Changing a minibinder against a FecR domain-containing protein

A tryptophan at the start of a helix marked the site on the target, a FecR domain-containing protein from Betaproteobacteria. Around it lay a second helical stretch, several strands and the target's C-terminal tail. The binder was a helical protein of 63 residues. All structures and binding outcomes here came from computational prediction, and none was measured.

Target sequence: MSRRRWLGYVAAATAAPAGMSGWLSQALAAGSLGGVEGVAKLEGNATVNGAPAKVGTPVKPGDRVVTGKASQAVVVVGSDAFLLRGETAIETSGAGGLVTAITVANGKLLAVFGKKELSIKTGPAAIGIRGTGAYLEVEPQRVYFCLCYGEAVIDGRNMPAKVVKTEHHESPLYLLDDGTALRAEPGPFLNHSDAELVMLEALVGREPPFVKNGVYPSKRY

Starting binder sequence: QRKMTYLEYLRKVEDIFEEAKKNGESNVKEAVKELFKEYYGDDFDEEDFEEEYKFIKFIFGDQ

Predicted starting complex, target first:
């Protein structure tokens, strides 16, 4: 290749915009998720409705997604994006590509949801949300719930409905089932990050509200 | 006041991965670390970088 930096030979230097081949850059440039649907990333093993999954495997409302040991997956369904940690089981429900409920049977889930009514269901707790980011760790008697931004209403047996409003991780909770009642107590911010939320929202053509409101990501809380 | 937004930072991270794929380079982690230091400034922490890089590699790296 000639090293000539003359007037006419700038084609290589001016050919393609930086970042145009990238998955994130293409999603952000399109302003939507036009080409990203279903299992978008996978490390390790996952199943969709019991069948082995791979990048590109479709996921629709009504499907069950399970990640194996030492695994993780990013899944896009309509306007919603999910990051499943290892040993995580979720089941979506809804119609016409629109998820209206998600059951987290077990495991660790980071999710970003479009503006719509949606219910997150666990064993002891039901959580009504509209257009939020949320992180959950679900165990048989204990649910960790961080409303990363937005508004949620938490319902459980013999517990008054609890309203949570956040802009940026202010009120993480443990939801504790003692067999008689559900109670909520303050928990630490743990096991998820703003980087993950920003990347999930970007997949669905959005930004977290804390970016728009001038709250910038910090490394840890 | 600020040098770049977090999305601008992530786009630059992706560019590093895409250039490395194109050229076969193996200095991706070090280049991302320098960008991470630039974004976080005095808030930089080595363990925070190591943890965040695992997710960055998962998203932008080859499977």
């Amino acid at each position: 290749m000639s090293r000539r930096r003359w007037l006419g030979y700038v084609a290589a230097a001016t050919a393609a915009p930086a970042g145009m081949s990238g998955w994130l850059s293409q999603a952000l440039a399109a302003g939507s998720l036009g080409g990203v649907e279903g299992v978008a990333k996978l490390e390790g093993n996952a199943t969709v409705n019991g069948a082995p999954a791979k990048v590109g495997t479709p996921v629709k409302p009504g499907d069950r997604v399970v990640t194996g040991k030492a695994s993780q997956a990013v899944v896009v369904v309509g306007s919603d994006a999910f990051l499943l940690r290892g040993e995580t089981a979720i089941e979506t429900s809804g119609a016409g590509g629109l998820v209206t409920a998600i059951t987290v049977a077990n495991g660790k889930l980071l999710a970003v949801f479009g503006k719509k009514e949606l219910s997150i269901k666990t064993g002891p707790a039901a959580i009504g949300i509209r257009g939020t980011g949320a992180y959950l760790e679900v165990e048989p008697q204990r649910v960790y719930f961080c409303l990363c931004y937005g508004e949620a209403v938490i319902d459980g047996r013999n517990m008054p409905a609890k309203v949570v409003k956040t802009e940026h991780h202010e009120s993480p909770l443990y939801l504790l089932d003692d067999g008689t009642a559900l109670r909520a107590e303050p928990g630490p911010f743990l096991n998820h990050s703003d980087a993950e939320l920003v990347m999930l929202e970007a997949l669905v053509g959005r930004e977290p509200p804390f970016v728009k409101n001038g709250v910038y990501p910090s490394k840890r809380y | 006041q600020r040098k770049m937004t977090y999305l601008e930072y992530l786009r630059k991270v992706e560019d590093i991965f895409e250039e490395a794929k194109k050229n076969g380079e193996s200095n991706v982690k070090e280049a991302v670390k320098e960008l991470f230091k630039e974004y976080y400034g005095d808030d930089f922490d080595e363990e925070d970088f190591e943890e965040e890089y695992k997710f960055i590699k998962f998203i932008f790296g080859d499977q």

In the starting model, Tyr6, Leu7 and Leu10 of the binder's first helix lay against the target's Val198, while binder Glu14 hydrogen bonded to the target backbone from Trp23 to Ser25. From the third helix, Phe55, Phe58, Ile59 and Phe60 covered a surface that included target Trp23, Val74 and Met199. Each candidate was built from, and compared with, the best design so far, called the reference.

Asp45 to Thr, in the loop before the binder's third helix, was predicted to be neutral for binding. The aspartate had only grazed target Lys219, and the threonine made no lasting contact, so the lost charge apparently mattered little. The starting design remained the reference.

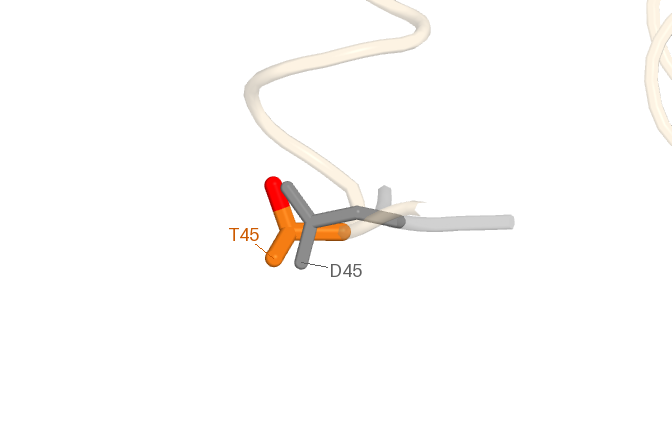
Asp45 to Thr, with the old binder overlaid on the new pose, the old side chain gray and the new one orange; target residues, blue in the close-ups, are too distant to appear here. Each close-up shows one of several predicted models, with close polar atoms joined by dashes; the text follows the consensus of the predictions, so the two can differ.

Leu7 to Arg together with Glu52 to Arg made a poorer predicted binder than the reference. Leu7 had rested against target Val198 and Glu207, and Glu52 against target Ala195. The candidate could not be placed reliably on the target, so its new contacts were unknown. Long, charged side chains may have suited this partly nonpolar surface badly, but neither change could be blamed alone. Both were dropped.

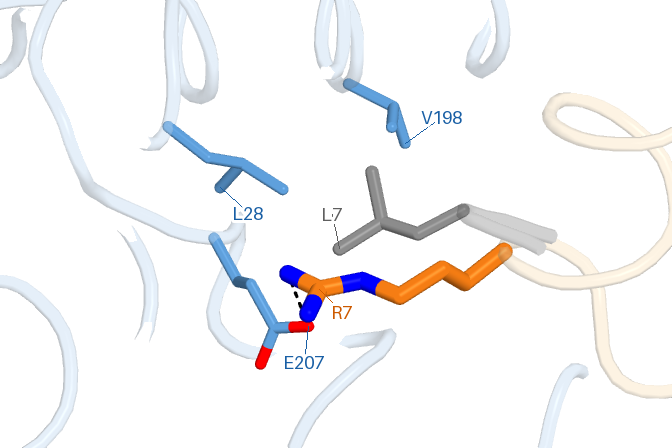
Leu7 to Arg, with target Leu28, Val198 and Glu207.

With Glu47 to Thr, the modelled association was on par with the reference. The glutamate, early in the third helix, had brushed target Arg220, whereas the threonine had no stable partner. Binder Leu7 and Leu10 also lost touch with target Val198 without evident cost. The change was not kept.

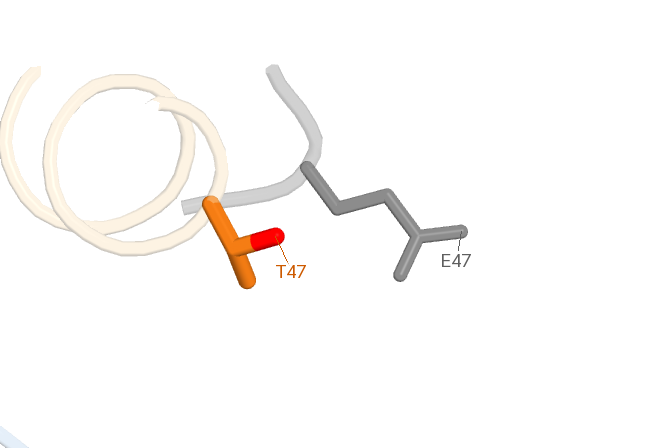
Glu47 to Thr, with no target residue near enough to draw.

With Asp15 to Glu and Ile56 to Leu applied, binding was expected to be maintained. These conservative changes, in the first and third helices, preserved a negative charge and a hydrophobic side chain. Neither position held a steady target contact before or after, and the reference stood.

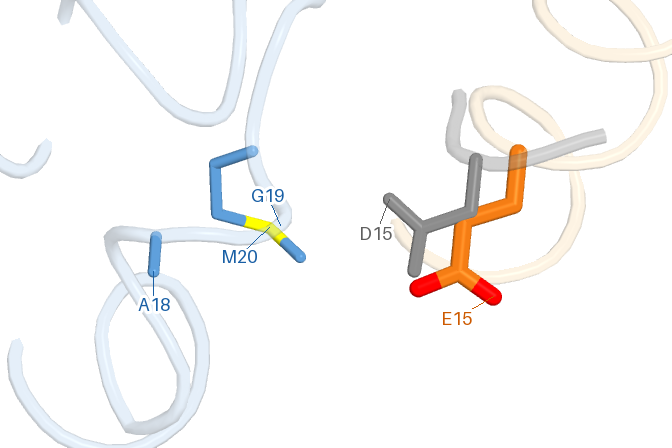
Asp15 to Glu, with target Ala18, Gly19 and Met20.

Ile59 to Val, near the end of the third helix, was computed to be neutral for binding. Although a carbon smaller, valine still met target Trp23 and Met199 and kept the backbone hydrogen bond to target Lys41. The two branched side chains seemed to do the same job, and isoleucine stayed.

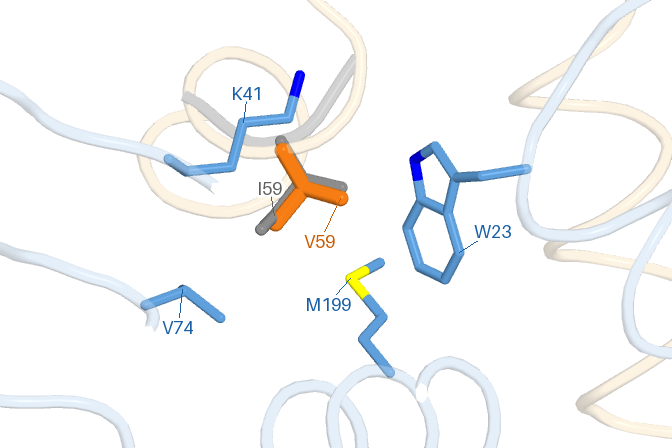
Ile59 to Val, with target Trp23, Lys41, Val74 and Met199.

Relative to the reference, Asp45 to Ser gave an equivalent predicted binder. Like threonine, serine gave up the faint contact with target Lys219 and found no replacement, again suggesting that this loop position contributed little. It was not adopted.

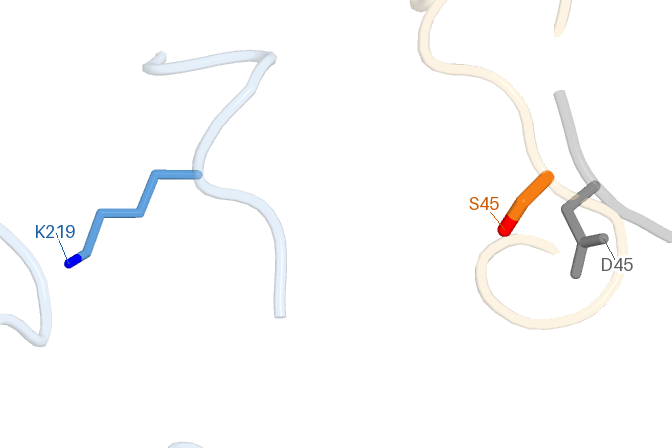
Asp45 to Ser, with target Lys219.

For the binder carrying Asp15 to Lys, the predicted association matched that of the reference. The charge was reversed, but neither side chain engaged the target steadily. Nearby, binder Leu10 traded target Val198 for Leu24, while binder Leu7 and Phe60 lost touch with target Val198 and Met199, respectively. The reference was unchanged.

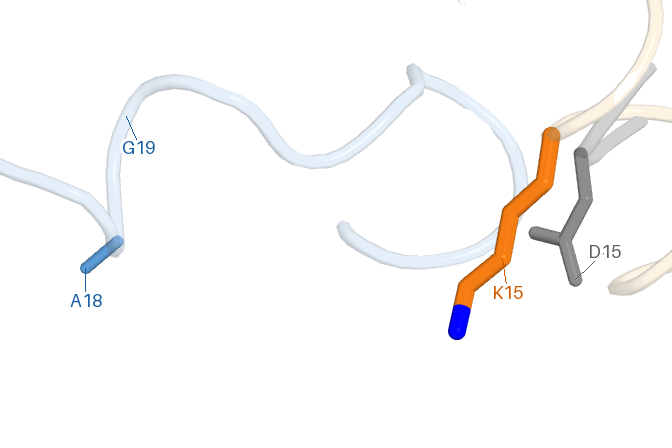
Asp15 to Lys, with target Ala18 and Gly19.

With Tyr6 to Ile and Asp15 to Arg applied, predicted binding was greatly enhanced. The tyrosine had spanned target Ala195, Val198 and Pro217, whereas the isoleucine sat against Asp194 and Val198. Binder Leu7 moved from target Val198 to Val211, and binder Leu10 reached target Ala195, which binder Glu52 no longer touched. Arg15, like the aspartate, had no steady contact. A compact aliphatic residue at position 6 may have let the first helix seat better, but neither change was tried alone, so the gain belonged to the pair. This candidate became the reference.

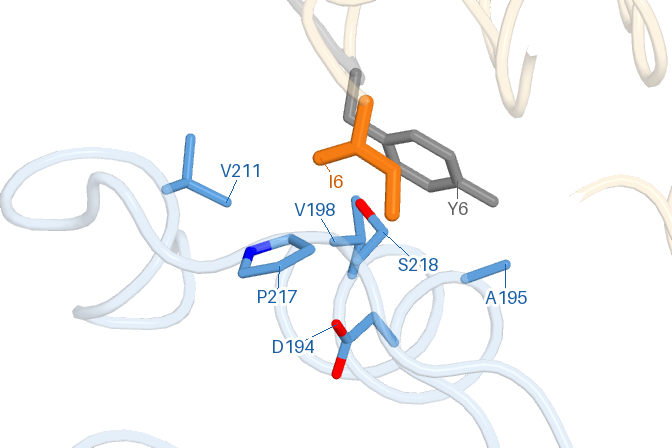
Tyr6 to Ile, with target Asp194, Ala195, Val198, Val211, Pro217 and Ser218.

Glu51 to Lys, in the third helix, was predicted to be favorable for binding. Both side chains lay against Tyr221, the target's terminal residue, and binder Asp48 now touched it too. Lysine offers a long aliphatic stem and a positive charge, which may suit an aromatic ring and the nearby end of the chain better than a carboxylate does, though the contacts did not establish this. The change was carried forward.

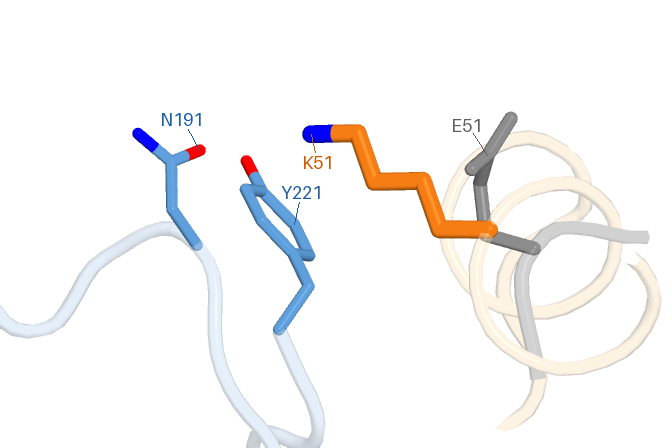
Glu51 to Lys, with target Asn191 and Tyr221.

Lys3 to Ile left the binder equivalent to the reference in the prediction. Neither residue, in the binder's N-terminal loop, held on to the target, so the added hydrophobic surface appeared to go unused. Lysine was retained.

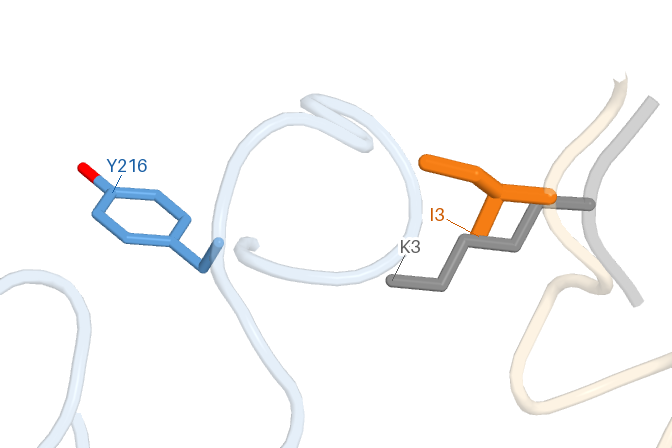
Lys3 to Ile, with target Tyr216.

For the binder carrying Ile59 to Met, the modelled association was favored over the reference. In the current reference, the isoleucine's only steady contact was its backbone hydrogen bond to target Lys41. Methionine kept that bond, added a backbone bond to target Trp23, and nestled among Trp23, Lys41, Val74 and Met199. Its longer, flexible side chain probably filled this space more fully than isoleucine or valine could. Elsewhere, binder Arg11 gained target Leu28 and binder Glu18 gained target Ser21 and Gly22, while binder Asp48 let go of target Tyr221. Met59 entered the reference.

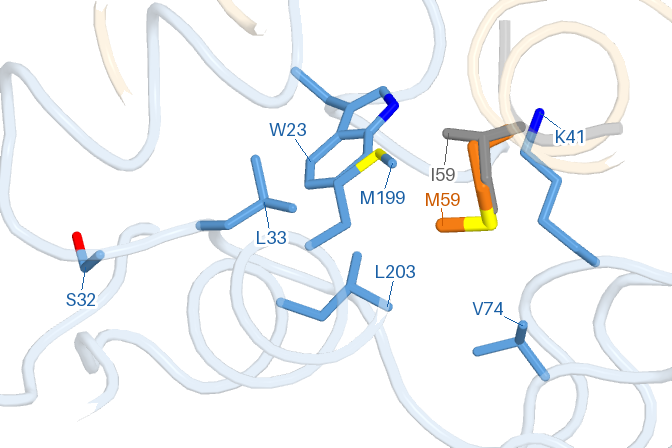
Ile59 to Met, with target residues including Trp23, Lys41, Val74, Met199 and Leu203.

With Lys3 to Asn applied, binding was presumably maintained, going by the model. The small polar side chain had no more lasting contact with the target than lysine or isoleucine had, and it was set aside.

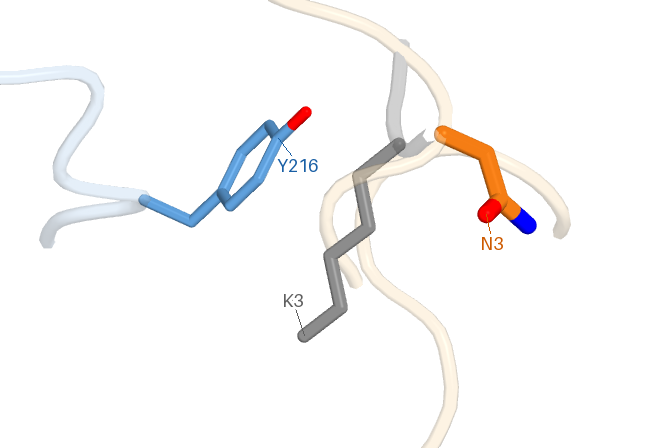
Lys3 to Asn, with target Tyr216.

Leu7 to Asn was predicted to be neutral for binding. The leucine had by now settled against target Leu28 and Val211, and asparagine kept only Leu28. Position 7 thus seemed not to require a hydrophobic residue, at least in this version of the first helix. Leucine stayed.

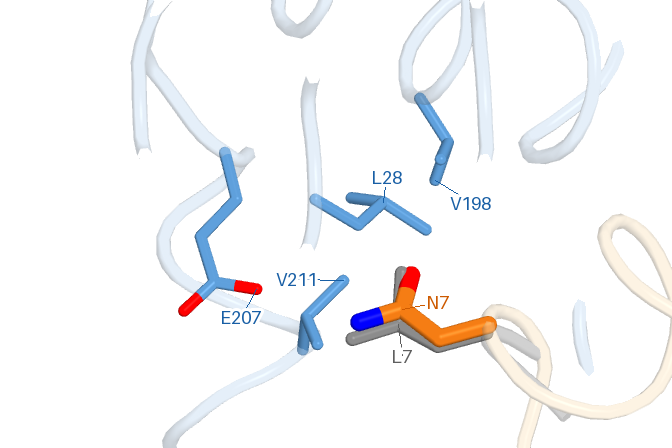
Leu7 to Asn, with target Leu28, Val198, Glu207 and Val211.

Relative to the reference, Arg11 to Leu with Lys12 to Glu made an equivalent binder in the computation. Arg11 had touched target Leu28, and the leucine extended this to Leu24 and Ser25. Lys12 had lacked a partner, and the glutamate only skimmed target Arg5. The broader contact on the first helix brought no net predicted gain, and neither change was kept.

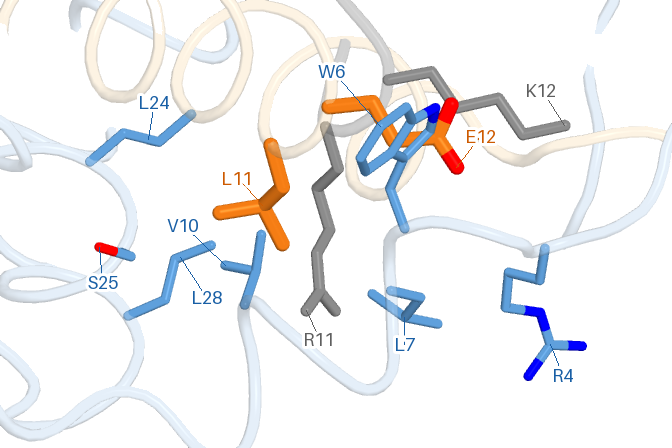
Arg11 to Leu and Lys12 to Glu, with target residues including Arg4, Trp6, Leu24, Ser25 and Leu28.

For the binder carrying Phe58 to Tyr, the predicted association was disfavored relative to the reference. The phenylalanine had fitted against the target strands, among Lys41, Leu42, Glu43, Gln72, Ala73 and Val74. Tyrosine gained hydrogen bonds to the backbone of Lys41, Leu42, Gln72 and Val74, but lost Ala73, and neighboring binder Met59 lost target Val74. The extra hydroxyl may have crowded a snug pocket, and its bonds may not have repaid the cost of stripping water from a polar group. Phenylalanine was retained.

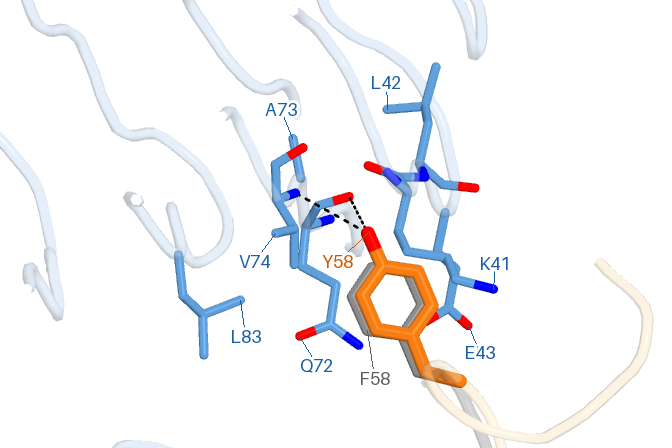
Phe58 to Tyr, with target Lys41, Leu42, Glu43, Gln72, Ala73, Val74 and Leu83.

With Glu18 to Asp and Phe44 to Leu applied, binding was expected to hold steady. The shorter acid on the first helix lost the hydrogen bond to target Ser21, but still touched it and still bonded to the backbone of target Gly22. In the loop, leucine gave up the phenylalanine's marginal contact with target Arg220, and binder Asp43 lost its backbone bond to that arginine. These peripheral contacts seemed dispensable, and the reference stood.

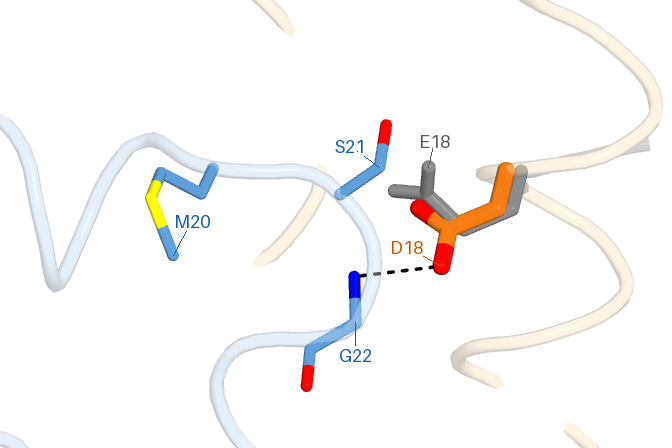
Glu18 to Asp, with target Met20, Ser21 and Gly22.

Lys12 to Glu, on its own, was computed to be neutral for binding. Neither side chain had a steady target contact, which probably explained why reversing the charge mattered so little. It was not carried forward.

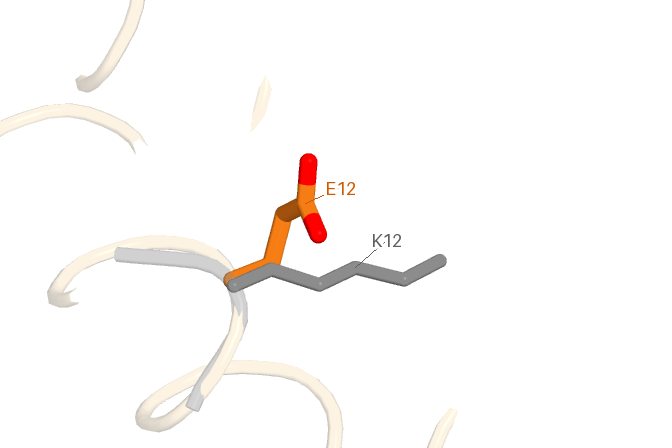
Lys12 to Glu, with no target residue close enough to show.

Lys54 to Arg gave a binder predicted to be equivalent to the reference. The lysine, on the third helix, had lightly touched target Glu43 and Gln72, whereas arginine formed a salt bridge with Glu43. Water competes for charged groups at an interface's edge, which may be why the bridge added no clear benefit. Lysine remained.

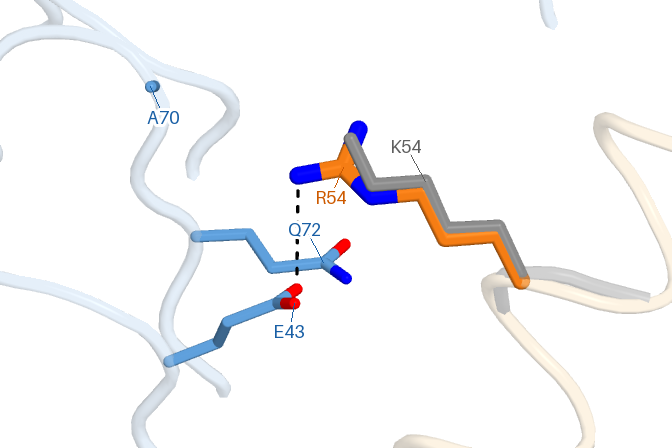
Lys54 to Arg, with target Glu43, Ala70 and Gln72.

The best design overall carried Tyr6 to Ile, Asp15 to Arg, Glu51 to Lys and Ile59 to Met. It was predicted to bind far better than the starting design, with a confidently modelled interface.

Final binder sequence: QRKMTILEYLRKVERIFEEAKKNGESNVKEAVKELFKEYYGDDFDEEDFEKEYKFIKFMFGDQ

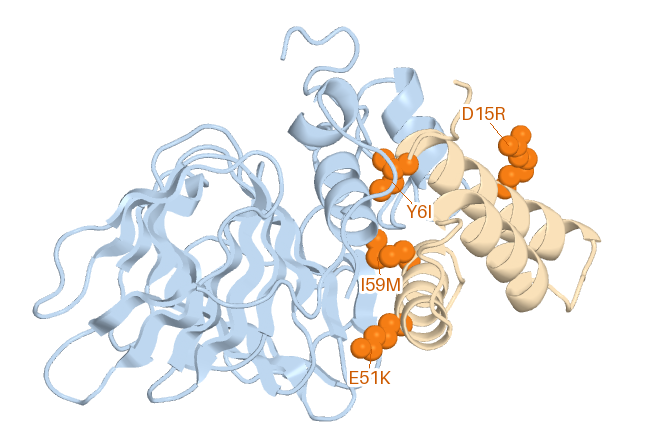
The final complex, with the target pale blue, the binder pale orange and the side chains that differ from the start as orange spheres.

The predictions favored a hydrophobic anchor at the end of the binder's third helix: phenylalanine at 58 against the target strands, and a long, flexible methionine at 59 among target Trp23, Val74 and Met199. Phe55 and Phe60 completed this patch, though neither was varied. On the first helix, they favored a compact isoleucine at 6 beside target Val198, tested only alongside Arg15. Leu10 extended that nonpolar face, and Glu14 hydrogen bonded to the target backbone from Trp23 to Ser25; both also went untested. Along the target's tail, lysine at 51 was preferred to glutamate beside Tyr221, while binder Asp48 paired with target Arg220.

The changes tried at binder positions 3, 11, 12, 18, 44, 45, 47, 54 and 56 made little predicted difference, even when they added contacts or a salt bridge. The predictions argued for avoiding tyrosine at 58, despite its extra hydrogen bonds, and the combination of arginines at 7 and 52.